Mutating an antibody Fv against a CDC48 N-terminal subdomain protein

The target was a CDC48 N-terminal subdomain domain-containing protein, or possibly one domain of it.

Target sequence: MAKKPYKELLGNRIYVNVPKKDESKIIVDENTKEALQREMLKKMSKLKVYDVGDIVKNVKVGDTVLVDPGKLKDAMVIPLSDDKDVLLVSPFDILHVW

Starting Fv, with heavy and light chains each numbered sequentially: VH: EVQLQESGAELMKPGASVKISCKATGYTSTNYYIEWIKQRPGHSLEWIGEIYMGDGKTYYNEKVKGKVTFTADASSNTAYMQLSSLTSEDSAVYYCARSVQTIQYWGQGTTLTVSS VL: DIELTQSPATLSVTPGDSVSLSCRASQSILFFLHWYQQKSHESPRLLIKYVKVLMSGIPSRFSGSGSGTDFTLSINSVETEDFGVYFCQQGYSFPLTFGGGTKLDIK

A model of the two together, with the target as the first chain:
Amino acid sequence: MAKKPYKELLGNRIYVNVPKKDESKIIVDENTKEALQREMLKKMSKLKVYDVGDIVKNVKVGDTVLVDPGKLKDAMVIPLSDDKDVLLVSPFDILHVW
Amino acid sequence: EVQLQESGAELMKPGASVKISCKATGYTSTNYYIEWIKQRPGHSLEWIGEIYMGDGKTYYNEKVKGKVTFTADASSNTAYMQLSSLTSEDSAVYYCARSVQTIQYWGQGTTLTVSS
Amino acid sequence: DIELTQSPATLSVTPGDSVSLSCRASQSILFFLHWYQQKSHESPRLLIKYVKVLMSGIPSRFSGSGSGTDFTLSINSVETEDFGVYFCQQGYSFPLTFGGGTKLDIK
């Protein structure tokens, strides 16, 4: 059951999660800087869809997507709560669903 | 509102060990990290590492390997940092801070003085 | 380690001036750049997360910009309460690192 701090995302808009700096599946005890940097790059290539606007058709909540890397640098971060941030992306900028 | 309370100032001799506590209030979840940050006078902030309160997993900055140990008591929302084999280089203010995605809420700092 | 270089080290201004503080990363950190303010004898306070997202309670005279390696904190019309030290911090990869700080002083 997903509780959103807003009623409904509108239009041709998609929210994807901002990757956490550390996940339970990442081997933290390896202690290699290269491994940790590569993990962030992998996370940025597999972003999970948090919500979709009411007219979005080919992407749904829970999908894992590849967003155009050139658009991610300038992506708008939306703070939904103290503990939750998302990226606002356009469906046009999604290259494929994994 | 989230608040972090650190243990009080410490005056220690070289070679000793010290344990600093950080108690979080204002949240009931353990789904957060406690970050530990060192600040020597006139220096910038130095990240020591973190502990996940949900399962106690730790990550340490390589520069403090063997010096620092983090532990946690999830039932009391309290994290601990132990510094061993103290030297004058360990004299600093030590902050704990809470993060889920960003480092947001900071404790008041614990001043550690190591004097020969 | 990702090095963050802040400039200038000290900036002396009169209240009412507008200022820009620079933070440059040794490699791309995308938008994982955060800004903190530390006043004398206080803990750091998060001002801006993810380059340009103002935290609740932070005056709108503060703004952030940049991406990749070059980032700027801007203060439009500095007030007396703004004096202190400003740090940037990257959250892109471990170890997390802070810049050396920019001290904002009254002239």

Every structure and outcome here came from computer prediction, and none was measured in an experiment.

1. Heavy Y105H replaced a CDR-H3 tyrosine that hydrogen bonded to the target's D82. Predicted binding was about the same, so the starting design remained the incumbent. The shorter histidine found no stable contact with the target, which suggested that this hydrogen bond contributed little in the starting pose.

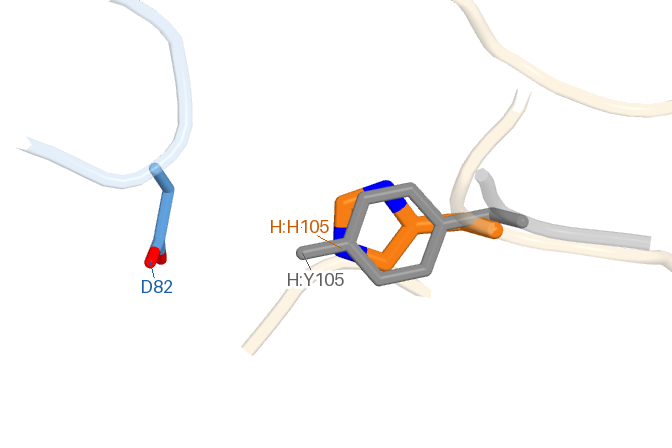
Heavy Y105H beside target D82, with the old side chain in gray, the new one in orange and the target in blue. The close-ups each come from a single predicted structure, whose polar contacts are dashed; the discussion ignores those that don't recur across predictions.

2. Light Y92F removed the hydroxyl from a CDR-L3 tyrosine that rested on target M40. The modelled interaction was essentially unchanged, and the mutation was not kept. Phenylalanine still lay against M40, while heavy Y33 lost contact with target D22. In this setting, the ring seemed to serve equally well with or without its hydroxyl.

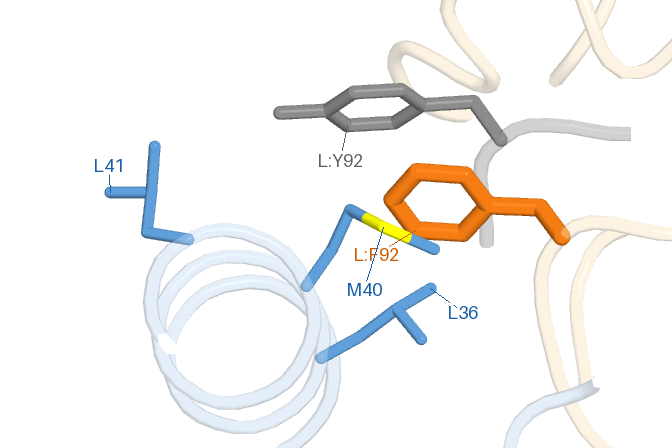
Light Y92F with target L36, M40 and L41.

3. Light F94V shrank a CDR-L3 phenylalanine that lay against target K21 and D22. The variant roughly tied in silico and was set aside. The pose shifted: valine touched target K21 and E23, and the backbones of light V94 and Y92 hydrogen bonded to that of target D22. Those additions may have been offset, since heavy E35 lost its salt bridge to target K21 and heavy E50 came near the similarly charged target E23.

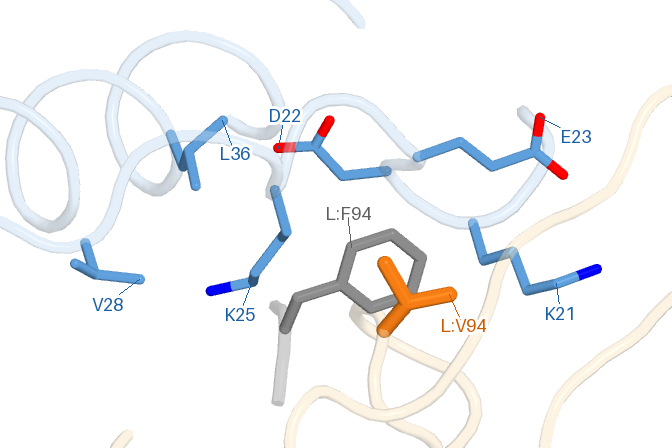
Light F94V near target K21, D22, E23 and K25.

4. Light S93N lengthened a CDR-L3 serine that only grazed target Q37. There was no clear predicted gain or loss, and the incumbent stood. Asparagine reached target L36, and light K49 settled against target D85, but these small additions apparently counted for little.

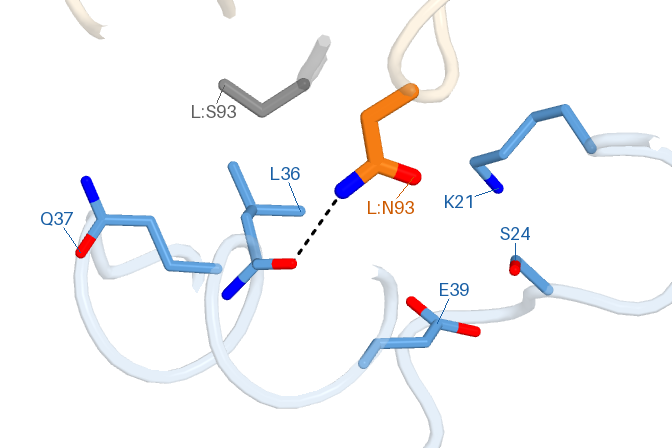
Light S93N among target K21, S24, L36, Q37 and E39.

5. Light F31L + F94V replaced two phenylalanines. Light F31, in CDR-L1, sat against the target's hydrophobic M44, L72, V77 and L87, while light F94 touched target K21 and D22. The pair was predicted to bind better and became the incumbent. Leucine leaned on target K73, valine had no consistent partner, and neighboring light F32 picked up target P19. Because F94V alone had been neutral, the gain appeared to need F31L, either by itself or in combination. The contacts did not readily explain it, as much hydrophobic packing was lost.

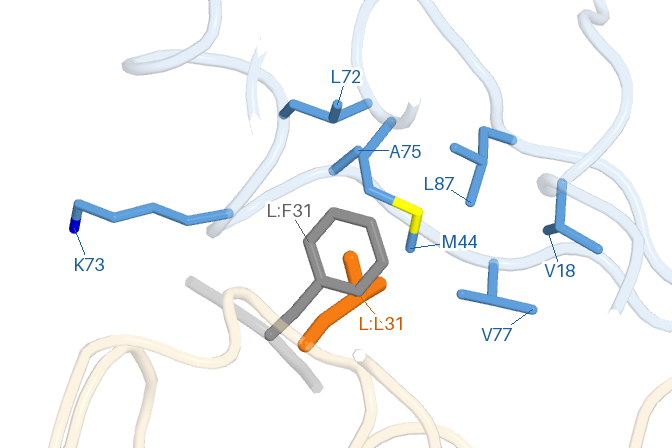
Light F31L with target residues including M44, L72, K73, V77 and L87.

6. Light L31F + Y92V restored the ring where leucine touched target K73, and shortened the tyrosine lying on target M40 and M44. Predicted binding hardly moved, so neither mutation was carried forward. Phenylalanine returned to target L72, V77 and L87. Valine kept M40, gave up M44 and made a backbone hydrogen bond with target D22, while light S67 lost its bond to target D74. The two mutations could have been individually neutral or could have cancelled out.

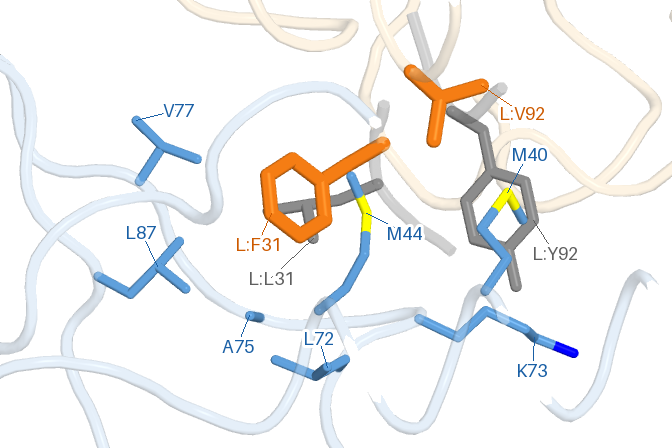
Light L31F + Y92V with target residues including M40, M44, L72, V77 and L87.

7. Light Y92F again took the hydroxyl off the tyrosine, which now touched both M40 and M44 of the target. The modelled interaction got stronger, and the mutation joined light F31L + F94V in the incumbent. Phenylalanine contacted target M40, L41 and M44, and its backbone bonded to that of target D22. Heavy Q101 and light S67 also gained hydrogen bonds, to target D85 and K73 respectively. A fully nonpolar ring plausibly suited this greasy helix face. The same mutation had been neutral in variant 2, however, so the benefit seemed to depend on the mutations already in place.

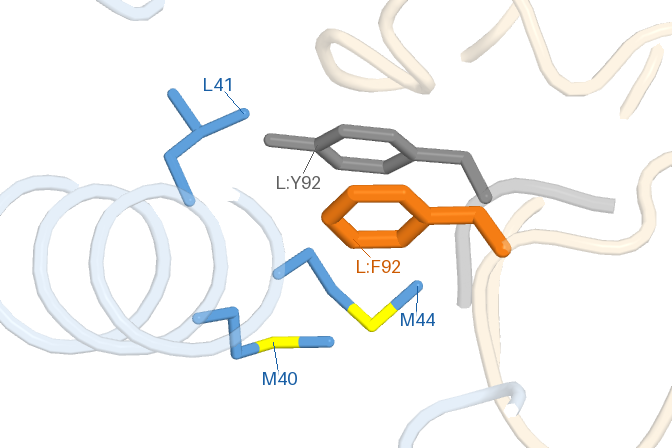
Light Y92F beside target M40, L41 and M44.

8. Heavy Q101E put a negative charge on a CDR-H3 residue that lay against target K84 and hydrogen bonded to target D85, including its backbone. The variant performed about as well as the incumbent in silico and was not adopted. Glutamate preserved the K84 contact and the backbone bond, but traded the other bond for an acid sitting next to an acid. The positive charge of K84 may have softened that repulsion.

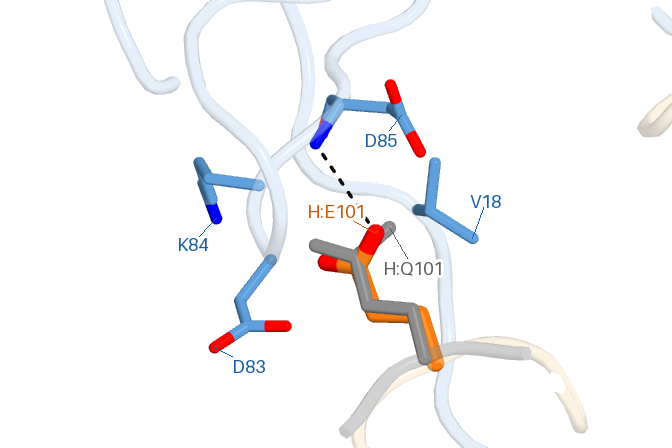
Heavy Q101E with target V18, D83, K84 and D85.

9. Heavy Y105H + light L31A changed the tyrosine bonded to target D82 and a leucine that loosely bordered target L72, K73, A75, V77 and L87. The predicted loss was large, and both were discarded. Histidine made no lasting contact, alanine only brushed K73, and the hydrogen bonds that heavy Q101 and light S67 had gained in variant 7 disappeared. Alanine may have left too much empty space over the hydrophobic patch. Heavy Y105H had been harmless alone, but in a different background, so its share remained uncertain.

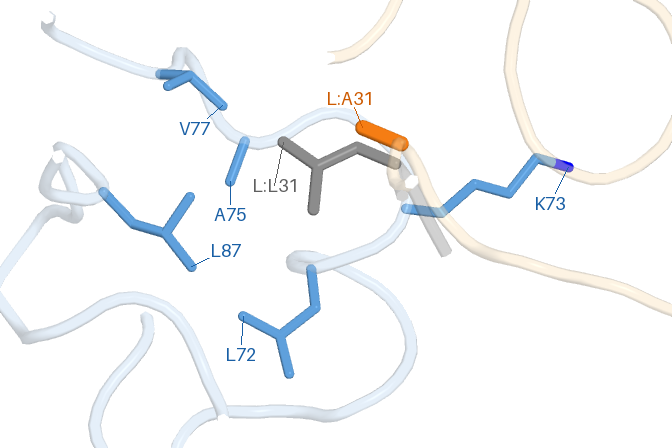
Light L31A facing target L72, K73, A75, V77 and L87.

10. Light S93K put a long, positive side chain in place of the serine, which by now sat against target D22. It was predicted to impair binding and was dropped. Lysine formed no salt bridge and only skimmed target D22 and V28. The pose shifted, and although heavy Y33 gained a hydrogen bond to target E23, CDR-H3 lost contacts with target D82, D83 and D85. Accommodating lysine probably cost the antibody its fit elsewhere.

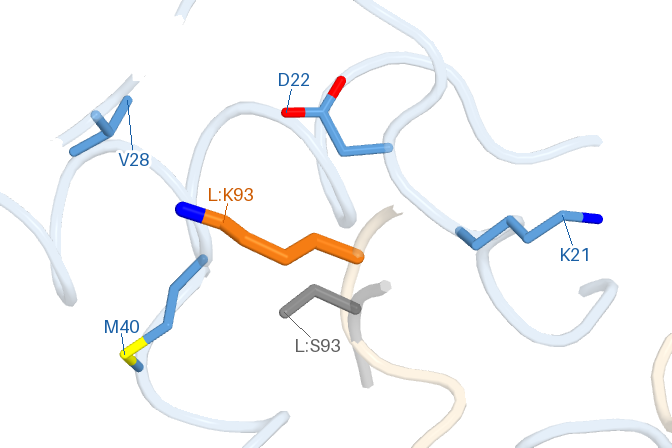
Light S93K near target K21, D22, V28 and M40.

11. Light F32L trimmed a CDR-L1 phenylalanine that touched target P19 and M44. The variant outperformed the incumbent in silico and took its place. Leucine kept P19 and let go of M44, while adjacent light L31 settled onto target L87 and light S28 left target L41. One reading was that a smaller hydrophobic side chain let this part of the loop seat more comfortably.

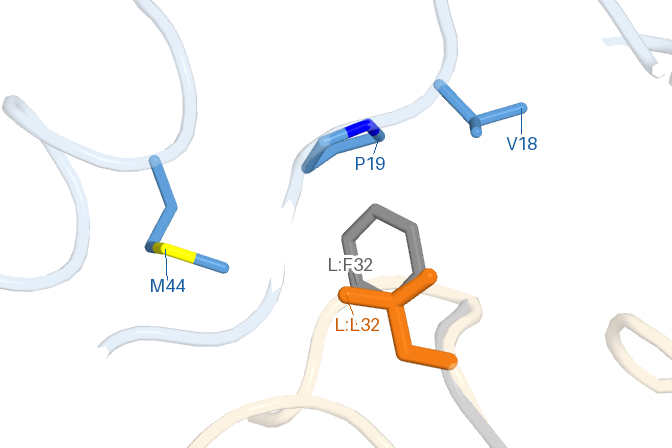
Light F32L with target V18, P19 and M44.

12. Light L31H + V94N made two nonpolar positions polar. The leucine had rested on target L87, and the valine had touched target K21 and E23 while bonding backbone to backbone with D22. The modelled interaction got much weaker, and the incumbent stayed. Histidine kept L87 and hydrogen bonded to the backbone of target L72. Asparagine retained K21 and the D22 bond but lost E23, and heavy Q101 came away from target V18. Stripping water from polar groups may have cost more than the new bond repaid, though neither mutation could be singled out.

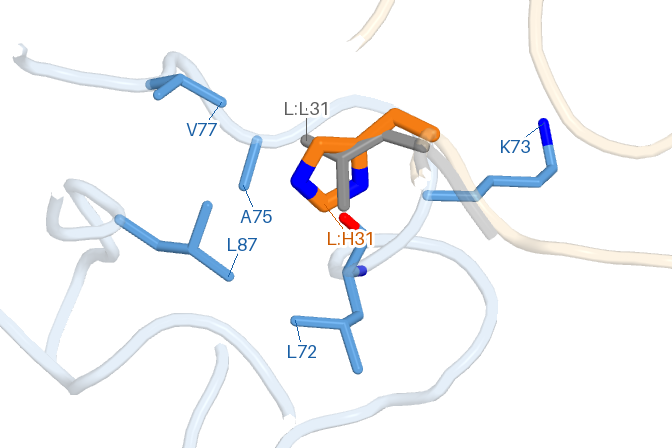
Light L31H beside target L72, K73, A75, V77 and L87.

13. Light L31F + K49R enlarged both the leucine on target L87 and a framework lysine that formed a salt bridge with target D85. The pair was predicted to bind worse and was rejected. Phenylalanine spread across target P19, L72, K73, V77 and L87, and arginine kept the salt bridge. Meanwhile, heavy Y27 and Q104 lost their hydrogen bonds to target D83 and D82 respectively. Extra bulk at either light chain position may have added local packing at the heavy chain's expense.

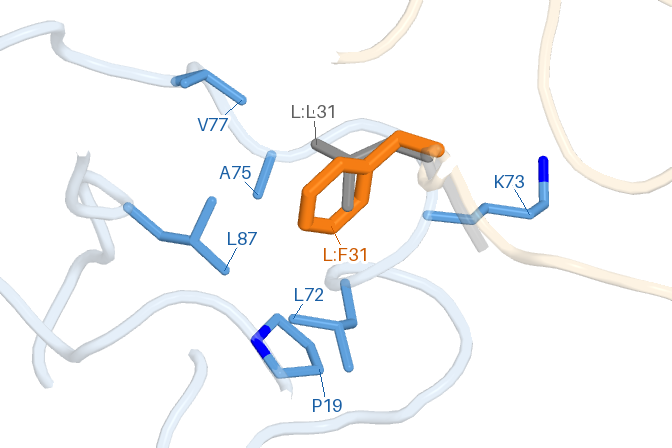
Light L31F among target P19, L72, K73, A75, V77 and L87.

14. Heavy Y33H altered a CDR-H1 tyrosine with only glancing contacts to target K21 and E23. Predicted binding stayed level, and tyrosine was retained. Histidine remained at the fringe of K21, while heavy K57 gained a salt bridge to E23. Heavy position 33 seemed too peripheral for this swap to matter.

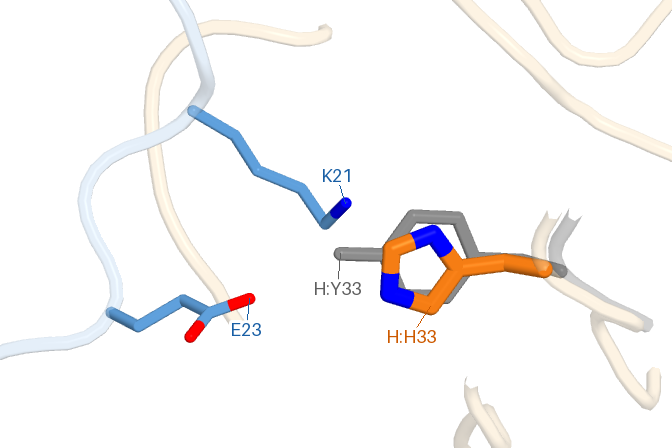
Heavy Y33H near target K21 and E23.

15. Light S93N revisited the CDR-L3 serine lying against target D22. As in variant 4, the modelled interaction held steady and the mutation was not kept. Asparagine maintained the D22 contact and added target M40. The position apparently had room for a modest neutral side chain, in contrast to the longer, charged lysine.

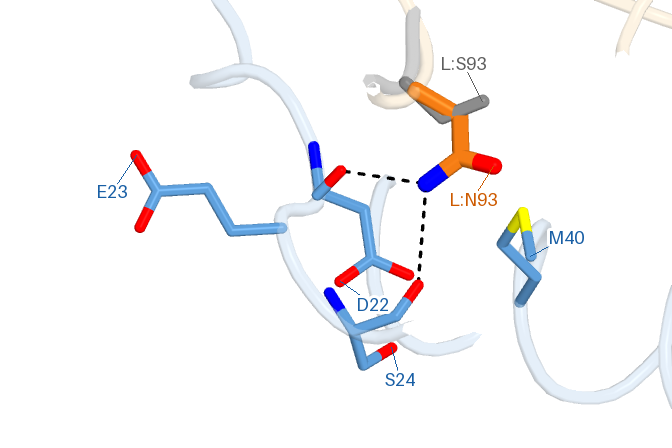
Light S93N with target D22, E23, S24 and M40.

16. Heavy E50D shortened a CDR-H2 glutamate that formed a salt bridge with target K21 but also sat near the negative target E23. The result was a tie in silico, leaving the incumbent in place. Aspartate had the same attraction and the same repulsion, which probably explained the tie. An added salt bridge from heavy E35 to K21 brought no evident benefit.

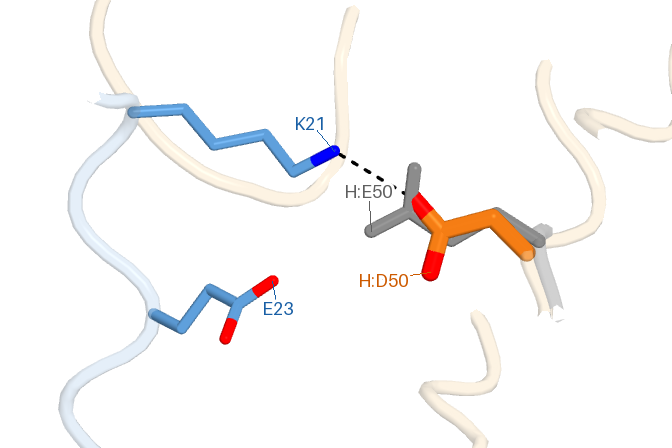
Heavy E50D beside target K21 and E23.

17. Light L96F enlarged a CDR-L3 leucine that lay against target K21. It was predicted neither to improve nor to impair binding appreciably, so leucine stayed. Phenylalanine touched the same lysine, as heavy Y33 now did, and heavy Y105 packed against target D82. Either hydrophobic residue seemed adequate beside the lysine's long hydrocarbon stem.

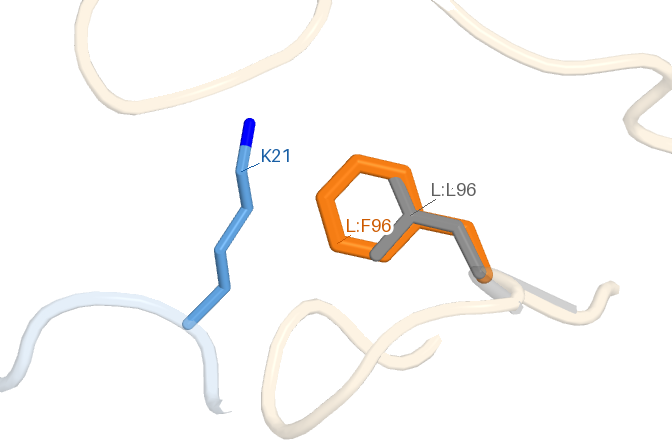
Light L96F next to target K21.

18. Light L30S put a small polar residue in place of a CDR-L1 leucine that spanned target L41, M44 and K73. The variant underperformed in silico and was not kept. Serine made only faint contact with target L41, L72 and K73, and light L31 lost its hold on target L87. The leucine had probably both covered a hydrophobic surface and helped position its neighbor.

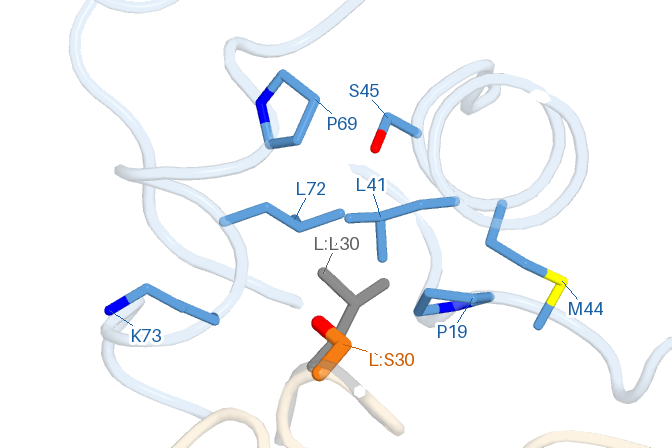
Light L30S with target residues including L41, M44, L72 and K73.

The best design overall was variant 11, which carried light F31L + F32L + Y92F + F94V and an unchanged heavy chain. It was predicted to bind far better than the starting Fv, and its interface was modelled with confidence.

Final sequence: VH: EVQLQESGAELMKPGASVKISCKATGYTSTNYYIEWIKQRPGHSLEWIGEIYMGDGKTYYNEKVKGKVTFTADASSNTAYMQLSSLTSEDSAVYYCARSVQTIQYWGQGTTLTVSS VL: DIELTQSPATLSVTPGDSVSLSCRASQSILLLLHWYQQKSHESPRLLIKYVKVLMSGIPSRFSGSGSGTDFTLSINSVETEDFGVYFCQQGFSVPLTFGGGTKLDIK

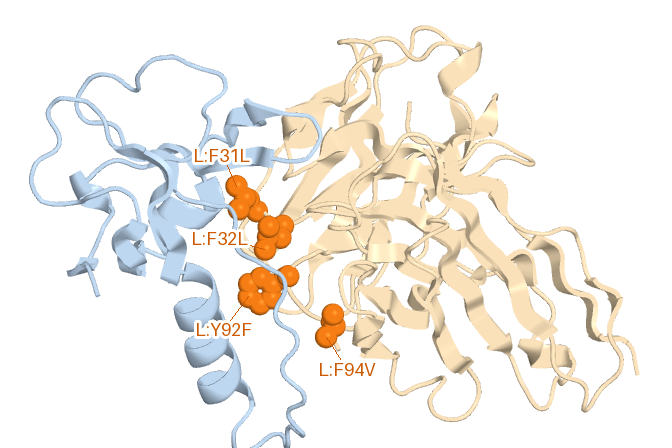
The whole final complex, with the target in pale blue, the antibody in pale orange and side chains that differ from the start as orange spheres.

Against this target, the predictions favored hydrophobic side chains of moderate size in CDR-L1. Leucine at light 30 covered target L41, M44 and K73, while leucines at light 31 and 32 met target L87 and P19. In CDR-L3, they favored phenylalanine at light 92 against target M40, L41 and M44, once light F31L + F94V was present. Light 93 suited a small neutral residue, and light F92 and V94 made backbone hydrogen bonds to target D22.

The favored model also gave the target's acidic D82, D83 and D85 positive or polar partners: salt bridges from heavy R98 and light K49, and hydrogen bonds from heavy Y27, Q101, Q104 and Y105. Most of these were not tested alone, and single swaps at heavy 101 and 105 were tolerated. Target K21 accepted either acid at heavy 50, and leucine or phenylalanine at light 96.

The predictions argued against serine at light 30 and lysine at light 93. They also disfavored the combinations that shrank light 31 alongside heavy Y105H, made light 31 and 94 polar, or enlarged light 31 and 49. Extra contacts at one position were a poor guide to predicted binding. The models tended to prefer light chain packing that covered the hydrophobic surface while leaving the heavy chain seated on the target's acidic patch.